Q: The target is a TetR-family regulatory protein from Gordonibacter: MDSGSRASAARRAIVEAYIDLMEEKPYDSIRVKELVQRSNVARSTFYVHFRDAIDVLEGIEGTLLGLLSLYRSDGDAYKGAIAGMPFECMENWFEVCIEHERVLRALTGPHGDPYFTVRLQNQIRQELNQMMDDDRAPRDRLRPYYVELLTASYIGLMSYIVKEKNKSEYLEAHELASIANSTSAAYYKLSDKAPRLSDERLFGAKAPIGEDGGEDRPETAR

The starting binder is a 64-residue minibinder: GEEELKERIRALQRRARELVAEIHALGVIDPEEFERLRREFRTARALLAIALMEYFRRYGVFRA

Structure prediction before any mutation:
Amino acid sequence: MDSGSRASAARRAIVEAYIDLMEEKPYDSIRVKELVQRSNVARSTFYVHFRDAIDVLEGIEGTLLGLLSLYRSDGDAYKGAIAGMPFECMENWFEVCIEHERVLRALTGPHGDPYFTVRLQNQIRQELNQMMDDDRAPRDRLRPYYVELLTASYIGLMSYIVKEKNKSEYLEAHELASIANSTSAAYYKLSDKAPRLSDERLFGAKAPIGEDGGEDRPETAR
Amino acid sequence: GEEELKERIRALQRRARELVAEIHALGVIDPEEFERLRREFRTARALLAIALMEYFRRYGVFRA
């Protein structure tokens, strides 16, 4: 057997055990002994991968926050050159919520880490403000209220997605991104000093043909 | 020329999509591997941005 495959299996088993236990008991009460018992790995194997139980939690949380922010620009001067980026950010965000619903449900549930929720909210606020700055929206009196409204709504949508039991009626990430992005556009319509957003900014590189009616203009004739 | 630069842009777009798929498939089990893949993704995005800016400077707006 490939030793890399066994290392990955051990890490997966330990992480799954942490999530299982967090569904049953408070996150800060989980001990290495329980993790090794539930994961069926040797205690020595646990310590190859993690320092302690908190290290497992920090790995899960840090990776989730990183996944949620995967498309965020680090102040890149090239932001306007990458078509569809704001939509891709939103689509990725909902993909992560759908793909990792169990761990998100555990972290935000009755036994979860309340600081994870605070960190997530702060990350969303930062990302929304960065996106508004990239759009050259003014820092007017409306903006902080819209940031809070949108932050609360994204947390609300995440909570709904991770708790909804009828999976066959889930909207896909693309549909959720369209809803969220359409909702966020209201700020730009209310602010008389904010610029108008392009269809590409709102809906990505392939805005549906016909939604703009007679305004469709193939700028580069082929 | 223009077609060579278009092909490079498309290759970088494909590379970025492949990295996102790998990152999502990895999940939360390996923070070090996640960070390695995220660095590769950021590199691919930076190269893509540079190529798109060069395309814009020379030919105007890139269309896929």

How does it sit?

A: Binder helix 1 sets I23 against target L70 and hydrogen-bonds through H24 to target N92 and E99. In the following loop, binder V28 and I29 make nonpolar contacts, and D30 pairs with target R11. Helix 2 runs from target G59 past L70 and Y71 to Y78 and I82. All structures and changes in binding here are computed, not measured.

Q: Binder F41 rests on target L70 and Y71, and R45 on Y71. Is F41Y+R45K predicted to hurt binding?

A: Yes, it likely does, and the candidate has no reliable pose. The added hydroxyl may suit that nonpolar patch poorly, though either replacement could be responsible.

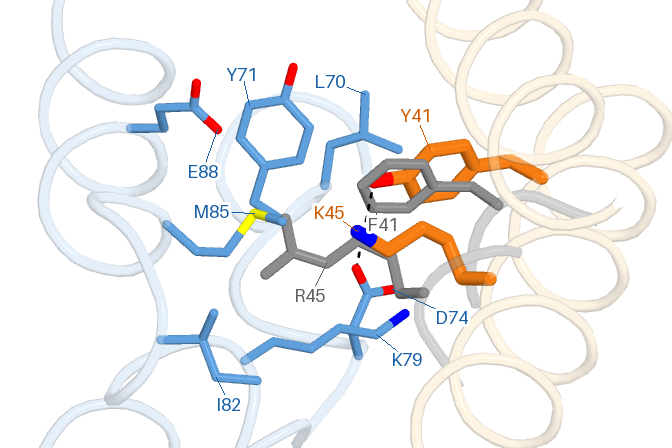
F41Y+R45K near target L70 and Y71, with old side chains gray, new ones orange and target residues blue. Throughout, dashed lines are the polar contacts of just the one model drawn; the description keeps to bonds found in a majority of the models.

Q: Binder I23 touches target L70, and I29 touches target R12. Would I23Y+I29D be expected to raise or lower binding?

A: Lower it, most likely. Its placement is uncertain; tyrosine may crowd L70, or aspartate may sacrifice nonpolar packing.

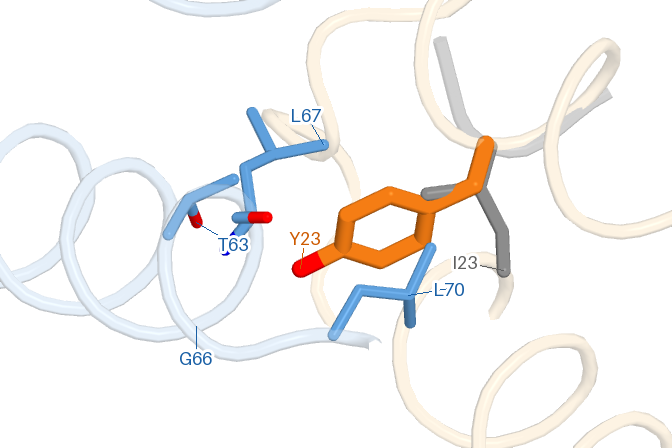
I23Y, overlaid on the template's pose, near target L67 and L70.

Q: True or false: I29E+F41V, at those same R12 and L70/Y71 contacts on the target, is predicted to bind less tightly.

A: True, by prediction, with no dependable pose. Nearby target arginines apparently don't guarantee that an acid helps, and valine would cover less than the ring.

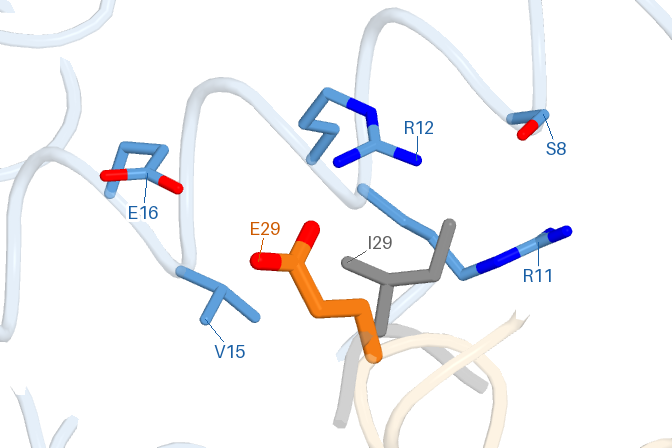
I29E, overlaid on the template's pose, near target R11 and R12.

Q: Binder V20 grazes target L70 and Y71, and R38 grazes G66, S69 and L70. How would V20A+R38Y shift predicted binding?

A: It would likely weaken. No clear pose emerges, and such light contacts don't explain the loss.

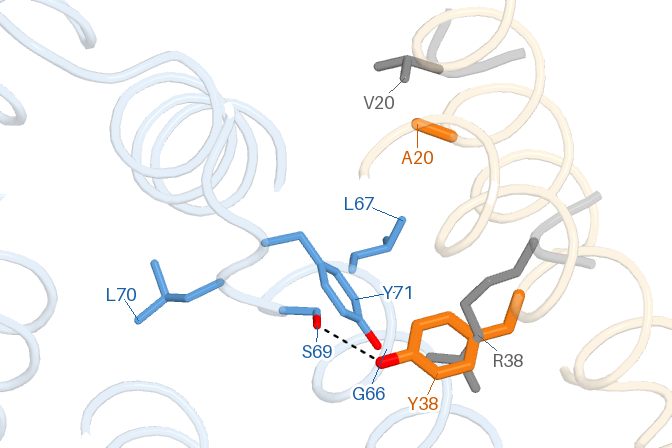
V20A+R38Y near target S69, L70 and Y71.

Q: Binder R63 has no steady contact, while F41 lies on target L70 and Y71. Is F41Y+R63E likely to hurt?

A: Probably, and the pose is unresolved. F41Y has now lost with different partners, which casts suspicion on its hydroxyl.

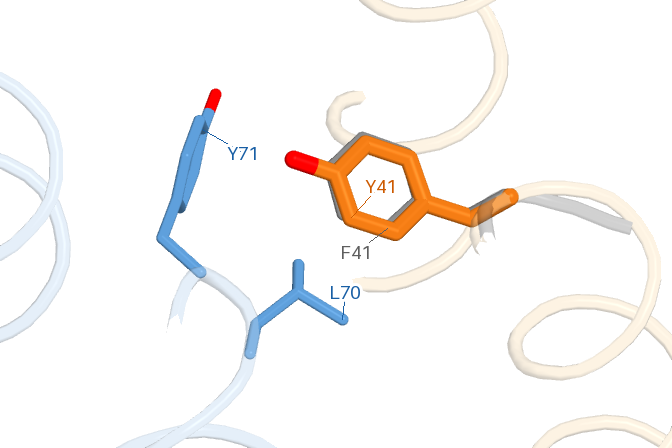
F41Y, overlaid on the template's pose, near target L70 and Y71.

Q: Binder R42 brushes target D74, and R45 leans on Y71. Is R42K+R45I predicted to raise or lower binding?

A: Raise it, most likely, so this becomes the template. The binder shifts: I45 meets target Y78, K42 skims S73 and D74, and I29 moves onto V15 and I60. A branched hydrocarbon plausibly suits the aromatic Y78, though neither replacement is isolated.

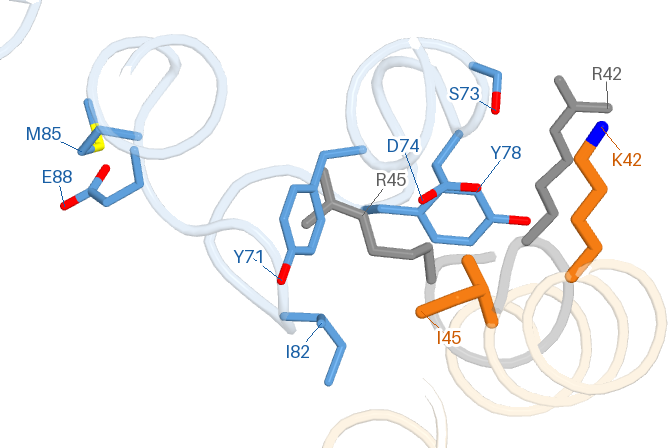
R42K+R45I near target Y71, D74 and Y78.

Q: Binder H24 hydrogen-bonds to target N92 and E99; A51 has no lasting contact. True or false: H24R+A51L is expected to bind less tightly.

A: False; predicted binding is roughly equal, and the template stays. In a shifted pose, R24 keeps the N92 bond and trades the E99 bond for an E95 salt bridge, perhaps an even exchange. L51 stays off the target.

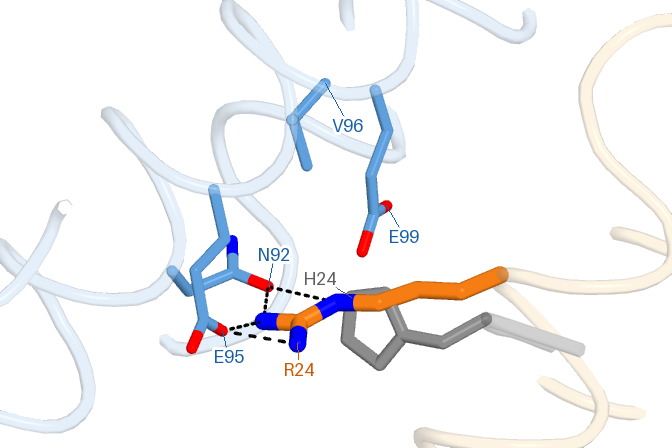
H24R near target N92, E95 and E99.

Q: Binder F34 covers target T63, G66 and L67. How would H24R+F34Q, again changing the N92 and E99 contact, shift modelled binding?

A: It would likely weaken sharply, with no trustworthy pose. Since H24R was tolerated before, the likelier cause is losing a flat ring over the exposed surface at G66.

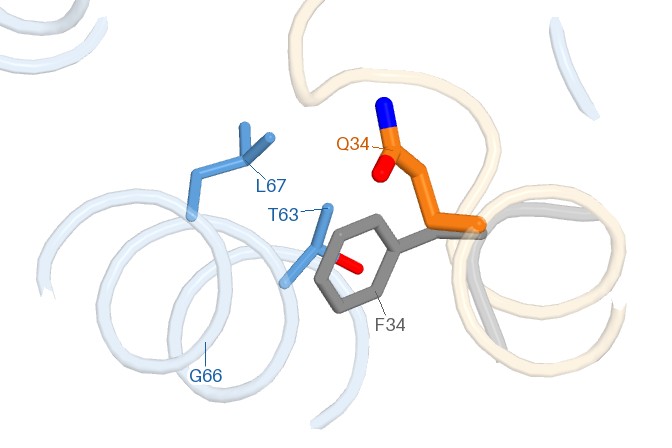
F34Q, overlaid on the template's pose, near target T63, G66 and L67.

Q: Binder I23 contacts target L70, and L48 contacts A81. Is I23M+L48F likely to hurt?

A: Yes, severely, the predictions say, and its placement is unclear. Both remain hydrophobic, so shape may be the problem.

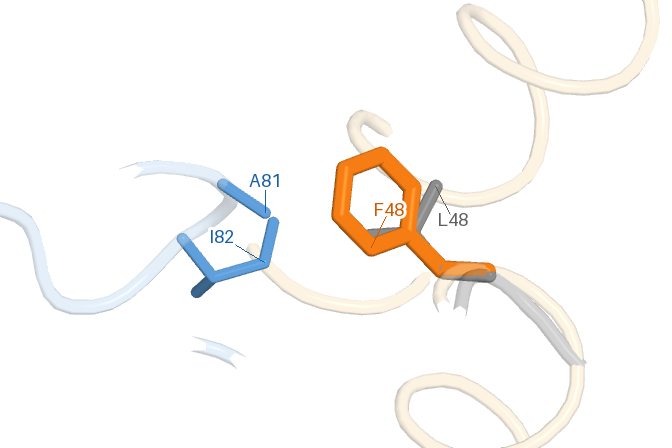
L48F, overlaid on the template's pose, near target A81 and I82.

Q: Would F34Q+L48F, at the target's T63/G66/L67 patch and A81, be expected to raise or lower binding?

A: Most likely lower it greatly, again without a reliable pose. Each appears in an earlier heavy loss, so both stay suspect.

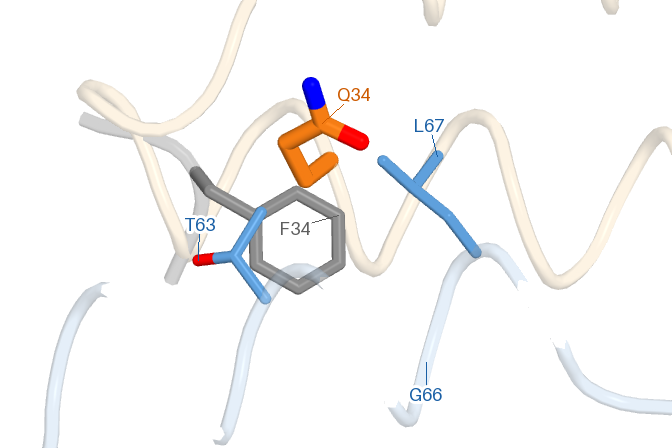
F34Q near target T63, G66 and L67.

Q: Binder I29 now touches target V15, I60, T63, L64 and V103, and I45 touches Y78. True or false: I29W+I45V is computed to bind less tightly.

A: False; it is predicted to bind far more tightly and becomes the template. W29 lies against target V15, E16 and V103, while V45 reaches Y78 and I82. The binder shifts, bringing helix 1 onto target M85, P86 and F87. The broad indole may fill its nonpolar site better, though the gain belongs to the pair.

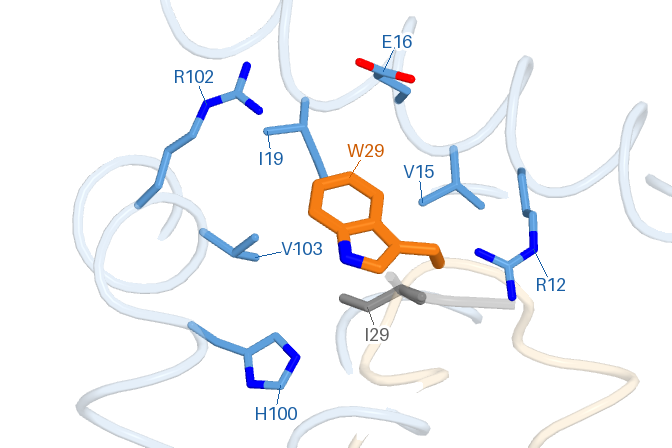
I29W near target V15, E16 and V103.

Q: Binder H24 touches target F87 and bonds to N92 and E99; L26 grazes target R12. How would H24W+L26N shift predicted binding?

A: It would probably weaken greatly, leaving no convincing pose. Tryptophan may disrupt polar contacts that histidine and arginine can make, and asparagine may destabilize the helix end.

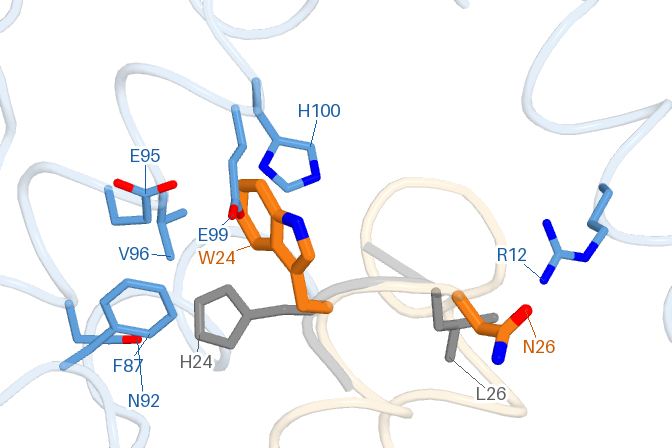
H24W+L26N, overlaid on the template's pose, near target R12, N92 and E99.

Q: Binder R17 rests on target M85 and P86, and V45 on Y78 and I82. Is R17E+V45I likely to hurt?

A: No, it should help, and it becomes the template. E17 touches target M85 and F87, I45 keeps Y78 and I82, and binder Q13, V20 and F41 gain contacts. Isoleucine may fill the space better, which would also hint that tryptophan drove the earlier gain. E17's share is unclear.

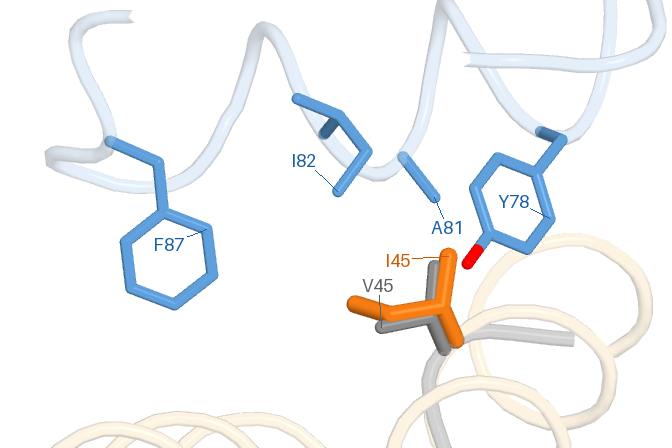
V45I near target Y78 and I82.

Q: Binder D30 hydrogen-bonds to target S8 and forms a salt bridge with R11; K42 skims Y78. Is D30N+K42E predicted to raise or lower binding?

A: Lower it sharply, most likely, with no settled pose. Asparagine lacks the charge for R11, although the reversal at 42 could contribute.

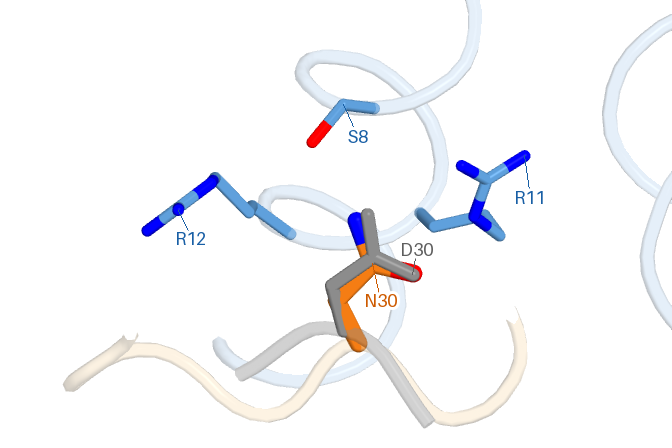
D30N, overlaid on the template's pose, near target S8 and R11.

Q: Binder L48 now touches target A81 and M85. True or false: D30T+L48Y, also changing the S8 and R11 contact, is expected to bind less tightly.

A: True, much less by prediction, and its placement is doubtful. It again removes the acid at 30 and puts a ring at 48; either may be costly.

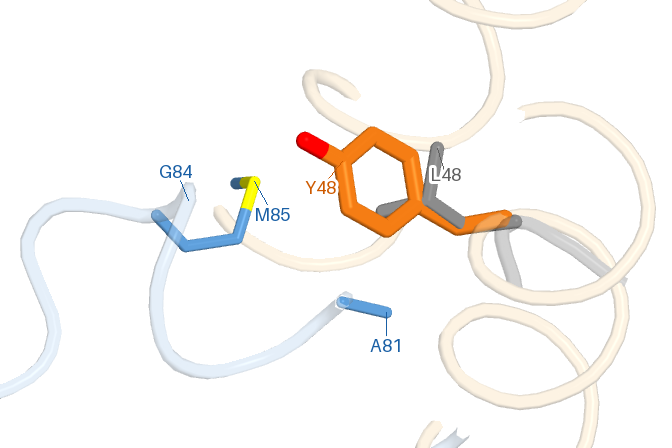
L48Y, overlaid on the template's pose, near target A81 and M85.

Q: Binder A16 touches target F87, and F41 spans L70, Y71, I82 and F87. How would A16M+F41A shift computed binding?

A: It would likely weaken greatly. Neither new residue holds a steady contact, and binder Q13 and E17 lose target M85. Removing the ring probably hollows out the interface, though methionine may also fit poorly.

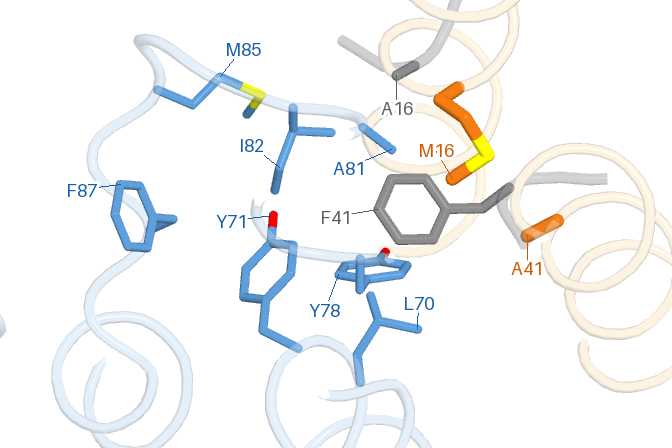
A16M+F41A near target L70, Y71, I82 and F87.

Q: Which design comes out best?

A: The one carrying R17E+I29W+R42K+R45I, confidently posed and predicted to bind far better than the start: GEEELKERIRALQRRAEELVAEIHALGVWDPEEFERLRREFKTAIALLAIALMEYFRRYGVFRA

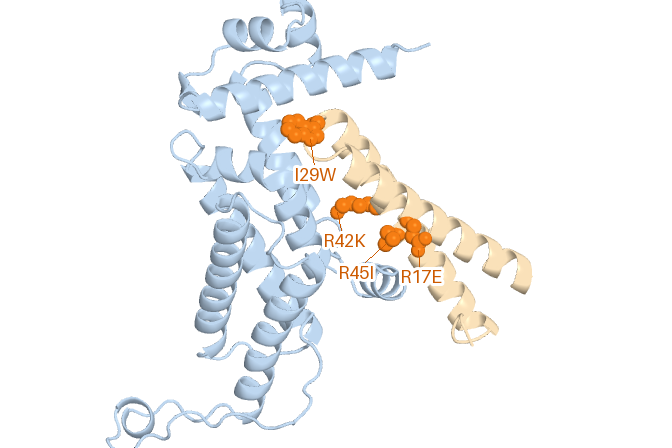
The final complex, with the target pale blue, the binder pale orange and side chains changed from the start as orange spheres.

Q: What does this target want from a binder?

A: The predictions favor nonpolar coverage: binder W29 against target V15, I19 and V103, F34 over G66 and L67, F41 among L70, Y71, I82 and F87, and I45 on Y78 and I82. They favor keeping aliphatic I23 and L48, an acid at 30 for target R11, and histidine or arginine at 24 for target N92. They disfavor acids at 29, glutamine at 34, smaller or hydroxylated side chains at 41, rings at 48 and tryptophan at 24. Because replacements come in pairs, each preference remains an inference.